Design review of a minibinder against an Aeromonas Gp13 family phage protein

The target was a Gp13 family phage protein from Aeromonas, or possibly one domain of it: MVEIRPITEHDIITLAPELKEFDLLELRATTNIPVTTALTETIAASDEAFSFTYNGEIVGMFGCQKRSTGAVVWMVSNDRIAEFPKTATKQAIAIIDAWAAQHRLLWNYVYSGNERSIAWLKLLGFSIHATVQSYGSHNEPYHCMIKEG

The starting design was a minibinder of 72 residues: MILKFKNEEELLDFLIPLYDSFSDRYKDKFKDEEEIEKELRKIIKEIKEKNGGNFIVELIDIFDYILELLSR

This is the structural model for those sequences.
Amino acid sequence: MVEIRPITEHDIITLAPELKEFDLLELRATTNIPVTTALTETIAASDEAFSFTYNGEIVGMFGCQKRSTGAVVWMVSNDRIAEFPKTATKQAIAIIDAWAAQHRLLWNYVYSGNERSIAWLKLLGFSIHATVQSYGSHNEPYHCMIKEG
Amino acid sequence: MILKFKNEEELLDFLIPLYDSFSDRYKDKFKDEEEIEKELRKIIKEIKEKNGGNFIVELIDIFDYILELLSR
Repeated sequence: MVEIRPITEHDIITLAPELKEFDLLELRATTNIPVTTALTETIAASDEAFSFTYNGEIVGMFGCQKRSTGAVVWMVSNDRIAEFPKTATKQAIAIIDAWAAQHRLLWNYVYSGNERSIAWLKLLGFSIHATVQSYGSHNEPYHCMIKEG
Repeated sequence: MILKFKNEEELLDFLIPLYDSFSDRYKDKFKDEEEIEKELRKIIKEIKEKNGGNFIVELIDIFDYILELLSR
């Protein structure tokens, strides 16, 4: 059974070493910060954040951070989310819709090669608004995805 | 994602096409090209000041700066 519930310290410790490569790249503020620290800081900066669990085991997390023009939504997971994408989407939809209504604009960025995250964001009602092309040592395009409330 | 630019002009070259991409969605917020460049340079100055004279910025913050500019 997939559940959305408050984040616990155990969730952070368990999920951090299991995070998908693209989620790690999106979380890193510096190359030397431990992943557990980066995740903790992201959660601490969030106005709301939740765990996705399956039968009590952590699968992923998501949250929002209020900004001047809306809210940034972030989402991370391990590989198990692939088994529950529609169920996880249904569980998250009411929260995401409430955030869109509250903040008027939700947005995030995602590597263009992260096809599963893009598909999941589309199921949540996000669309690709702009794409950042190559830059510097990071030549991978990123999509800015937006949901309006 | 943290981005590091060599100088103000490299960051401006990055911001201009990004602004244009977002501005199509918010057509009522158009400014002339000279005014747009002036506003983008103010953003760049703020980034420089916040980062100790360096042009280091998170991609998510760049999006926020552009969206805020378009909301004025």

The site lay mostly on strands of the target. One part held the nonpolar and aromatic residues V72, L105, W107 and Y109, bordered by a loop carrying R67, S68 and T69. Another ran from I128 to Q133 and took in Y142, C144, I146 and E148, with S134 and Y135 on an adjoining loop. All structures and outcomes described here were computed, and none was measured by experiment.

In the starting model, the binder's helix 3 laid L59, I60, F63 and L67 across the surface around target W107 and Y109, while binder D61 formed a salt bridge with target R67. Binder L3, F5, E10 and F14 gathered around target Y135, and the binder's N-terminal M1 reached target Y109. A binder loop placed F22 and R25 beside target H129. Each step made one or more replacements in the best design so far, called the reference, and was judged against it.

Step 1. With S21W in the binder, the complex was predicted to be less stable than that of the starting design. S21, on helix 1, had only grazed target H129 and A130. The variant could not be placed reliably on the target, so the contacts of the tryptophan were unknown. One plausible reading was that this edge of the interface had room for a serine but little for an indole ring. The starting design remained the reference.

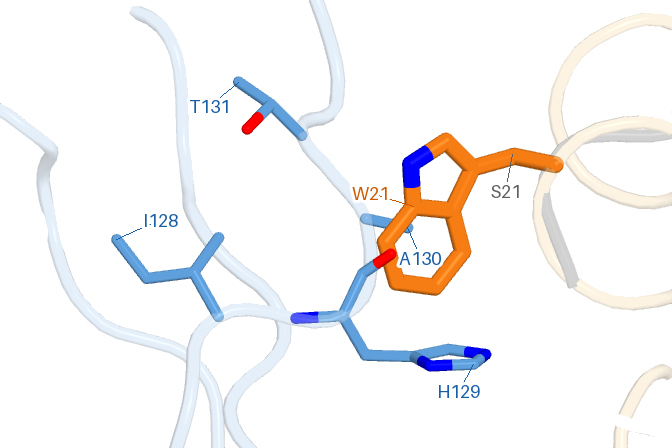
S21W near target I128, H129, A130 and T131, with the variant laid onto the earlier design's pose, the old side chain in gray, the new one in orange and the target's residues in blue. Only one of the repeated predictions is pictured each time, with dashes for its possible hydrogen bonds; the text goes by what most predictions agree on, which may be fewer bonds.

Step 2. Predicted binding worsened with L59F. In the reference, L59 on helix 3 rested against the rings of target Y109 and Y142, whereas the variant had no dependable binding mode. Phenylalanine kept the position hydrophobic, so the difficulty was probably one of shape: a broad, rigid ring may not have fitted where leucine lay against the tyrosines. The replacement was dropped.

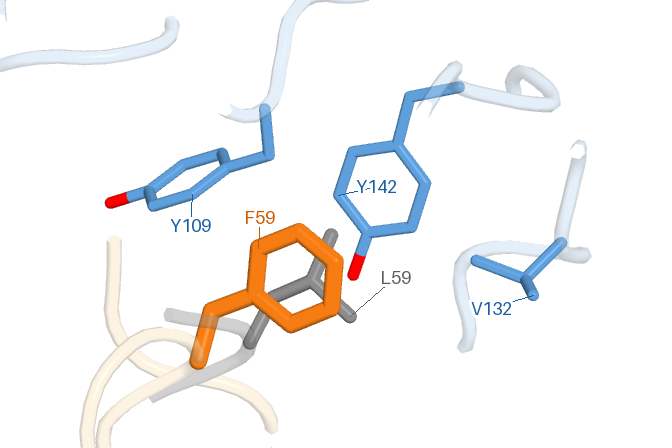
L59F beside target Y109, V132 and Y142.

Step 3. The R25K/I60T pair reduced the computed affinity for the target. Binder R25 had lain against target H129 and formed a salt bridge with E148, while binder I60, on helix 3, had covered target V72, W107 and Y109. Lysine retained the charge but lacked arginine's flat guanidinium group, and threonine brought a hydroxyl to a largely nonpolar contact. Either could have been costly, and the uncertain model of the variant did not separate them. Neither was kept.

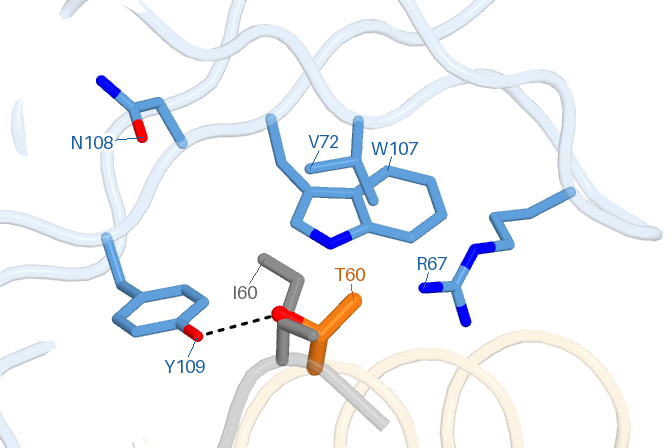
I60T among target R67, V72, W107 and Y109.

Step 4. On this prediction, I60G would make binding weaker. Glycine removed the whole side chain that had met target V72, W107 and Y109, and no trustworthy arrangement of the complex emerged. Because the replacement came alone, it gave direct evidence that the model favored isoleucine over an empty position. Lost hydrophobic burial was the likely cause, perhaps compounded by glycine's tendency to loosen a helix. The reference kept I60.

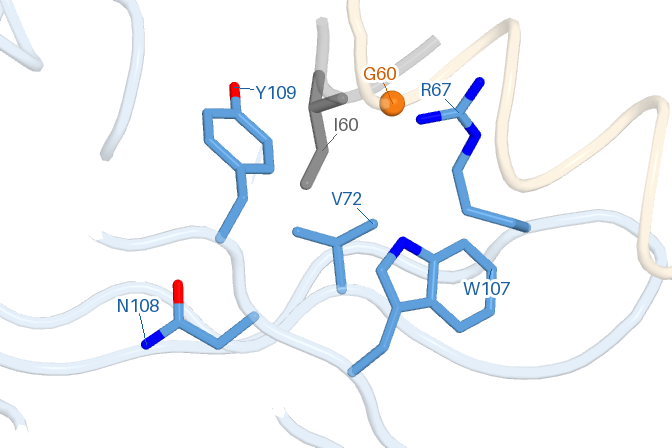
I60G with target V72, W107 and Y109 and the nearby R67.

Step 5. Carrying E10Y/I60M, the binder formed a modelled interaction weaker than that of the reference. E10, on helix 1, had leaned on target Y135, and I60 had occupied the patch formed by target V72, W107 and Y109. Where the new side chains lay could not be established. Methionine is hydrophobic but more flexible than isoleucine and may have filled the patch less snugly, though the bulky tyrosine at position 10 could equally have been responsible. Both were discarded.

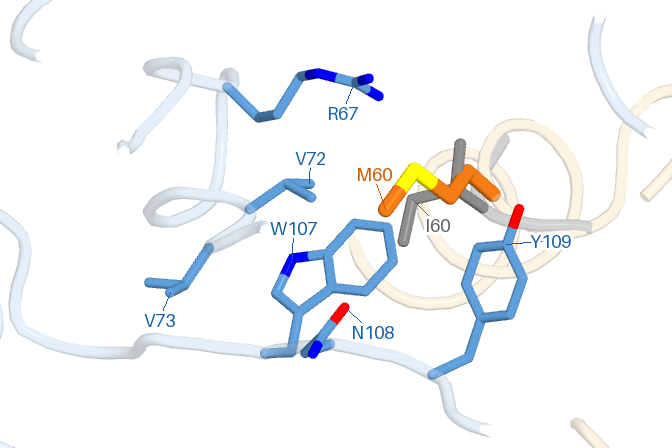
I60M near target R67, V72, V73, W107 and Y109.

Step 6. The replacement set F22M/I60A underperformed the reference in the prediction. The binder's loop residue F22 had set its ring against target H129, A130 and C144, some way from the contact that I60 made around target W107. The pair therefore altered separate hydrophobic contacts, exchanging a ring for a flexible chain at one and leaving only a methyl group at the other. Poorer packing at either was a reasonable inference, although the variant's placement was too doubtful to confirm it. The reference was unchanged.

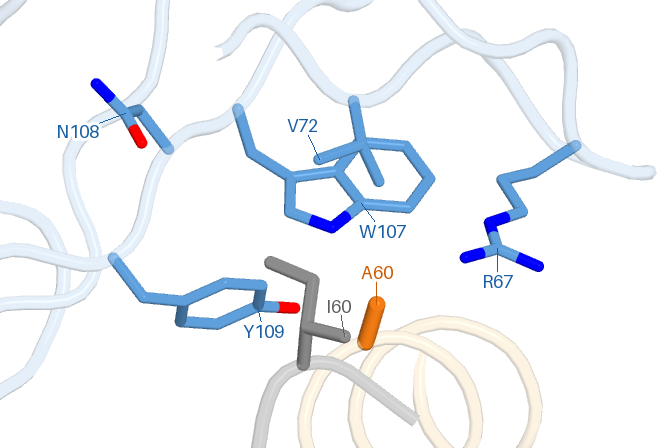
I60A facing target R67, V72, W107 and Y109.

Step 7. Once the binder acquired L67Q, the complex was expected to be less stable. L67, toward the end of helix 3, had nestled against target T69, L105 and W107. Glutamine is of broadly similar size and also suits a helix, which pointed to its polarity as the probable cause, since an amide is costly to bury without hydrogen-bond partners. The variant gave no reliable contacts against which to check this, and leucine stayed.

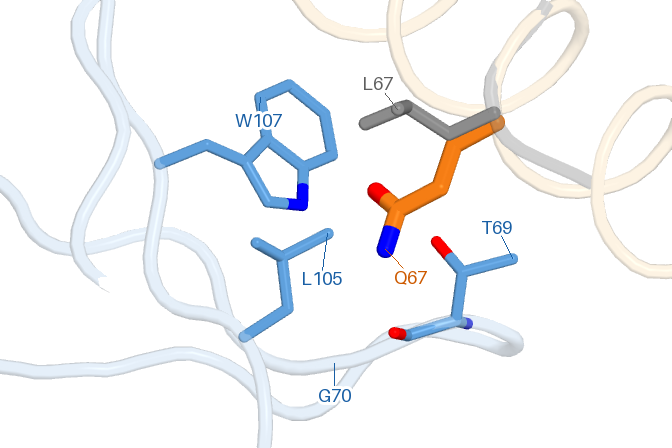
L67Q near target T69, G70, L105 and W107, with the variant laid onto the earlier design's pose.

Step 8. Modelled binding with F22Y worsened sharply. The replacement added only a hydroxyl to the ring that had contacted target H129, A130 and C144, yet the binder no longer settled into a credible position. This suggested that the tip of the ring sat in a close, nonpolar space, where an extra oxygen would either collide or lose its water without finding a partner. F22 was retained.

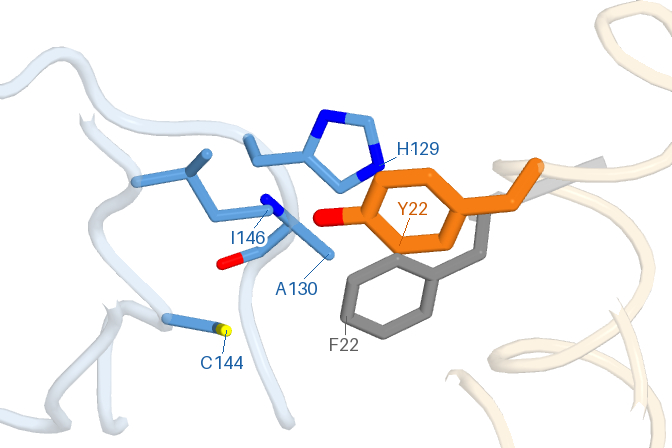
F22Y beside target H129, A130, C144 and I146, with the variant superimposed on the earlier design's pose.

Step 9. The L59V replacement reduced predicted affinity for the target. Valine is shorter than leucine and less favorable in a helix, so it may have fallen short of target Y109 and Y142, although its own contacts were unresolved. Taken with L59F, the result suggested that being hydrophobic was not enough here, since a larger and a smaller side chain had both fared worse. The reference kept its leucine.

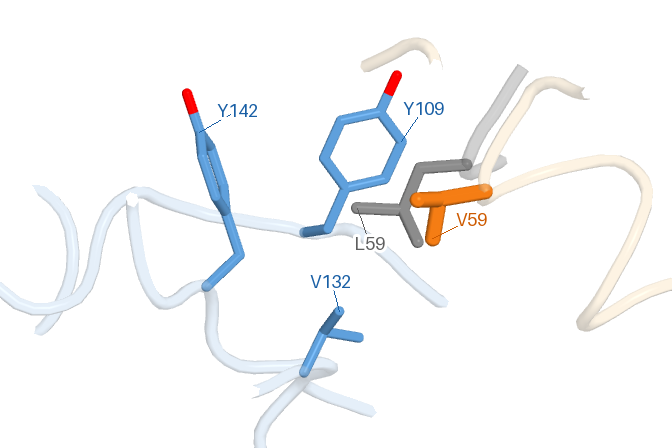
L59V next to target Y109, V132 and Y142.

Step 10. According to the calculation, L59K would make binding much weaker. Lysine put a positive charge where leucine had lain against target Y109 and Y142, and the resulting complex was poorly defined. The loss was greater than with phenylalanine or valine, consistent with a penalty for burying a charge on top of a mismatch in shape. The starting design was still the reference.

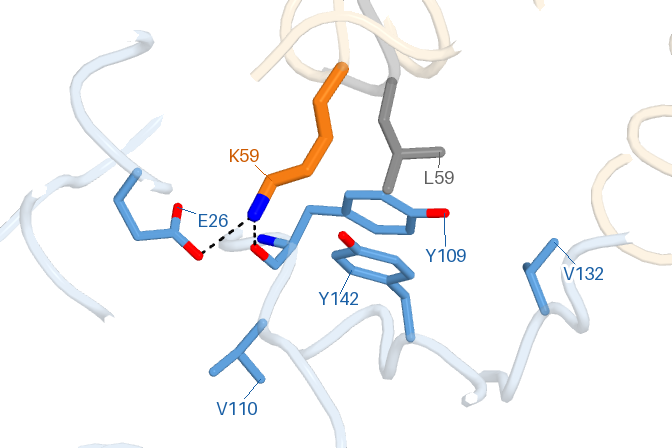
L59K with target E26, Y109, V110, V132 and Y142.

Step 11. With L18A, the binder formed a predicted interaction stronger than that of the reference. L18, on helix 1, had made only glancing contact with target A130 and V132, but the smaller alanine sat against V132. Elsewhere, binder S21 gained a hydrogen bond to the backbone of target T131, and binder E68 came into contact with target S68. A shorter side chain making firmer contact suggested that leucine had held helix 1 away from the target strand, and that trimming it let the helix settle closer. L18A was carried forward in the new reference.

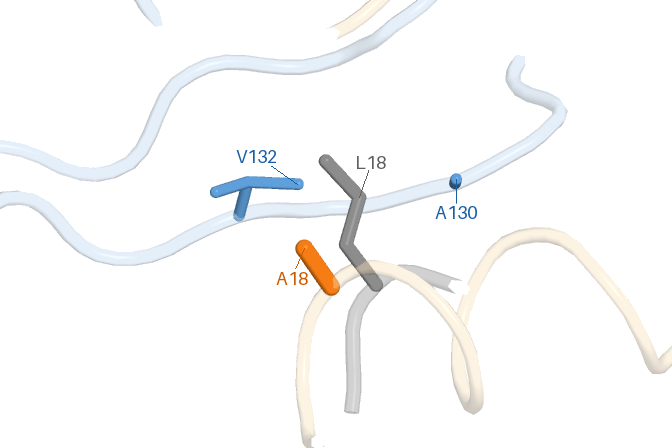
L18A opposite target A130 and V132.

Step 12. Set against the new reference, F63I outperformed it in the computed ranking. F63, in helix 3, had touched target W107, Y109, V132 and C144. Isoleucine kept only W107 and Y109, and binder F14 also lost its contact with target Y135. The contacts thus did not explain the gain, though a more compact side chain may have eased crowding in the middle of the interface. The reference now carried L18A/F63I.

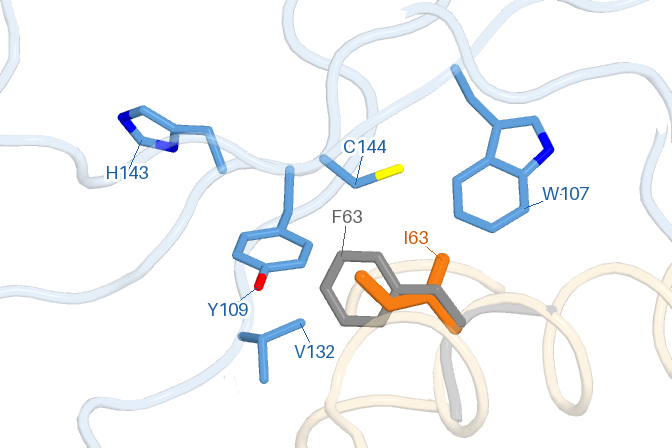
F63I among target W107, Y109, V132 and C144.

Step 13. Given R25Q/I60L, the binder was predicted to form a far less stable complex. In this reference, R25 lay along target H129 and hydrogen-bonded to the backbone of I128, while I60 still covered target V72, W107 and Y109. Glutamine took away the charge and some of the reach of arginine, and leucine kept the volume of isoleucine but moved its branch point. With the replacements made together and no convincing model of the bound variant, the loss could not be assigned to either. Both were dropped.

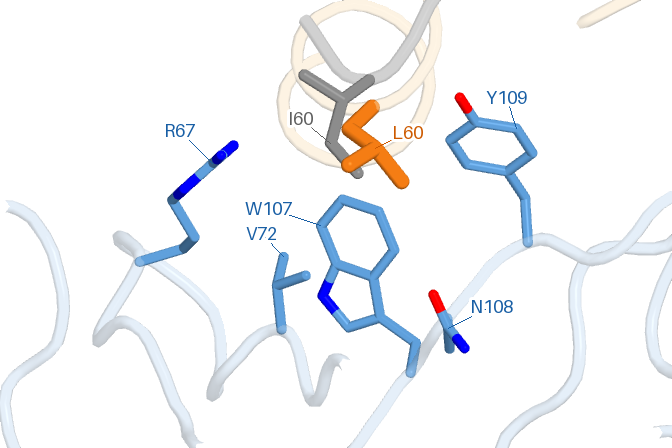
I60L beside target R67, V72, W107 and Y109.

Step 14. Computed binding with R25E/I63F worsened greatly. R25 had engaged target I128 and H129, and I63 had met target W107 and Y109, but the variant's contacts could not be read with confidence. I63F undid the favorable change of step 12 and so probably accounted for part of the loss. Glutamate may have added to it by placing a negative charge near target E148, the arginine's salt-bridge partner in the starting model. The reference stayed at L18A/F63I.

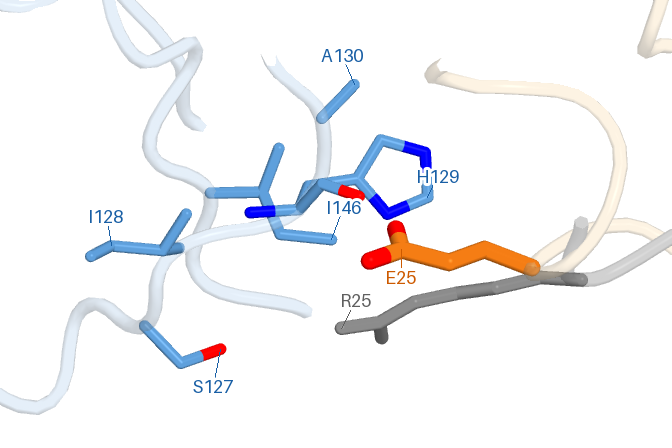
R25E near target I128, H129, A130 and I146, with the variant laid onto the earlier design's pose.

Step 15. The S23D replacement markedly reduced the expected affinity. S23, in the binder loop, had had no consistent contact with the target, whereas D23 formed a hydrogen bond from backbone to backbone with target H129. Binder E10 gained packing and a hydrogen bond with target Y135, and binder Y26 gained a hydrogen bond to target E148. In exchange, binder F14 left target Q133, F22 left target H129, and R25 lost its bond to the backbone of target I128. This mixed exchange did not account for so large a fall, although the cost of stripping water from a carboxylate may have contributed. Serine was kept.

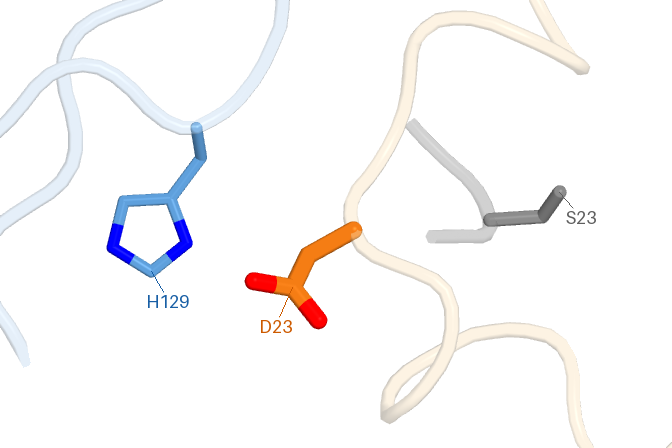
S23D beside target H129, with the old binder laid onto the new pose.

Step 16. On the model's estimate, F14Y/S71M would make binding stronger. F14, on helix 1, had contacted target V132 and Q133. Tyrosine lay against Q133 and Y135 and added a hydrogen bond to the Q133 backbone, something a phenylalanine side chain cannot do. At the end of helix 3, S71 had scarcely reached target T69, whereas methionine extended over both T69 and L105. Binder M1 also gained packing against target Y109 and S134, and binder E10 gained a hydrogen bond to target Y135. Lost were the bond from the backbone of binder K4 to target Y135, the contact of F22 with target H129, and the bond from R25 to the backbone of target I128. The new polar bond and the longer hydrophobic surface were both plausible contributors, but neither was tested alone. Both replacements entered the reference.

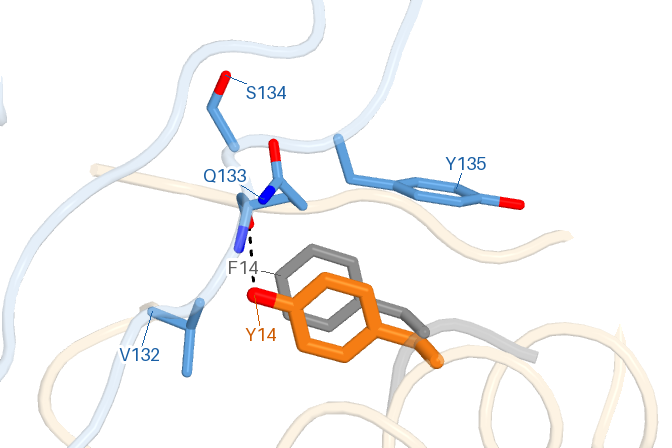
F14Y alongside target V132, Q133, S134 and Y135.

Step 17. Bearing M1F/S21K, the binder formed a computed interaction far weaker than that of the reference. M1 had fitted among target Y109, S134 and Y142, with its backbone hydrogen-bonded to Y109. S21 had rested on target A130 and bonded to the backbone of T131. The variant's position on the target was uncertain. A rigid ring may have been unable to follow methionine's path, and lysine may have been too long for the serine's place, as the result for S21W would also suggest. Their shares of the loss were unknown, and neither was retained.

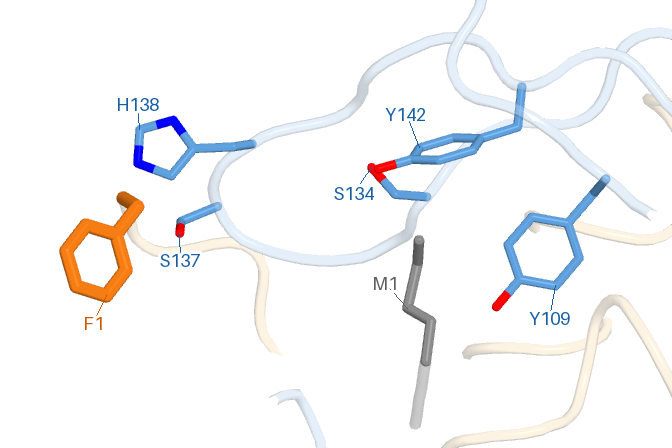
M1F near target Y109, S134, H138 and Y142, with the variant superimposed on the earlier design's pose.

Step 18. The set F22I/Y26W underperformed the reference by a wide predicted margin. In the binder loop, F22 had contacted target A130 and C144, while Y26 had lain against target H129, I146 and E148 and hydrogen-bonded to E148. Isoleucine removed one flat ring, and tryptophan enlarged the other while taking away its hydroxyl. Either could have spoiled the fit of the loop, but no dependable structure was available to show how. The pair was discarded.

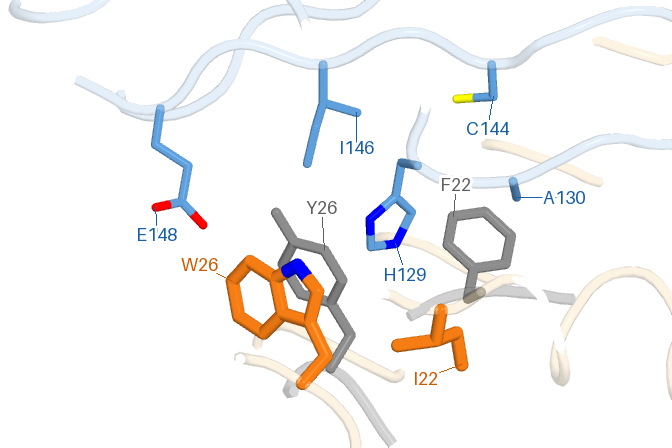
F22I/Y26W with target H129, A130, C144, I146 and E148.

The best design overall was the one from step 16, which carried F14Y/L18A/F63I/S71M. It was predicted to be far better than the starting design, and its interface was modelled with confidence.

Its sequence was: MILKFKNEEELLDYLIPAYDSFSDRYKDKFKDEEEIEKELRKIIKEIKEKNGGNFIVELIDIIDYILELLMR

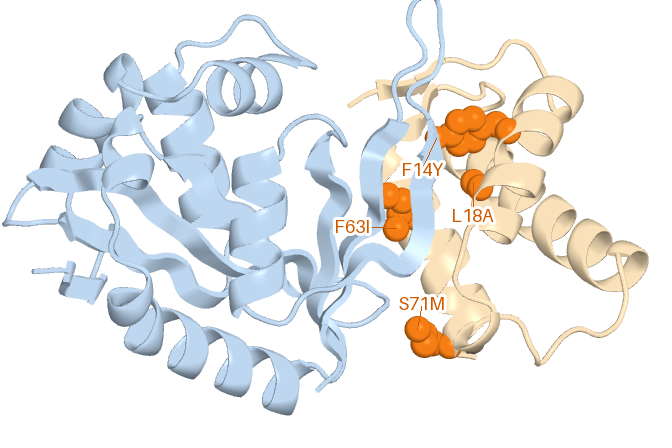
The whole final complex, with the target in pale blue, the binder in pale orange and the side chains of F14Y/L18A/F63I/S71M as orange spheres.

The predictions favored a closely fitted aliphatic face on helix 3 against target V72, L105, W107 and Y109. Leucine did better at binder position 59 than phenylalanine, valine or especially lysine. Isoleucine did better than phenylalanine at 63, and leucine better than glutamine at 67. Every variant that replaced I60 fared worse, although only glycine was tried alone. M71 extended this face, with the caveat that it arrived together with Y14. Beside it, binder D61 and D64 formed salt bridges with target R67 in the final model, which suggested keeping both acidic, though neither was varied.

Along target A130 to Y135, the predictions favored small residues where helix 1 came close, namely alanine at binder position 18 and serine at 21. The best model also had binder Y14 bonded to the backbone of target Q133, binder L3, F5 and E10 around target Y135, and a flexible M1 among target Y109, S134 and Y142. In the binder loop, F22 supplied a nonpolar ring against target A130 and C144, S23 hydrogen-bonded to target H129, and R25 and Y26 offered a positive charge and a hydroxyl to target E148. The clearest things to avoid, on these predictions, were a positive charge at binder position 59, a hydroxyl on the ring at 22 and an aspartate at 23, followed by bulk at 18 or 21 and the loss of a hydrophobic side chain at 60 or 67.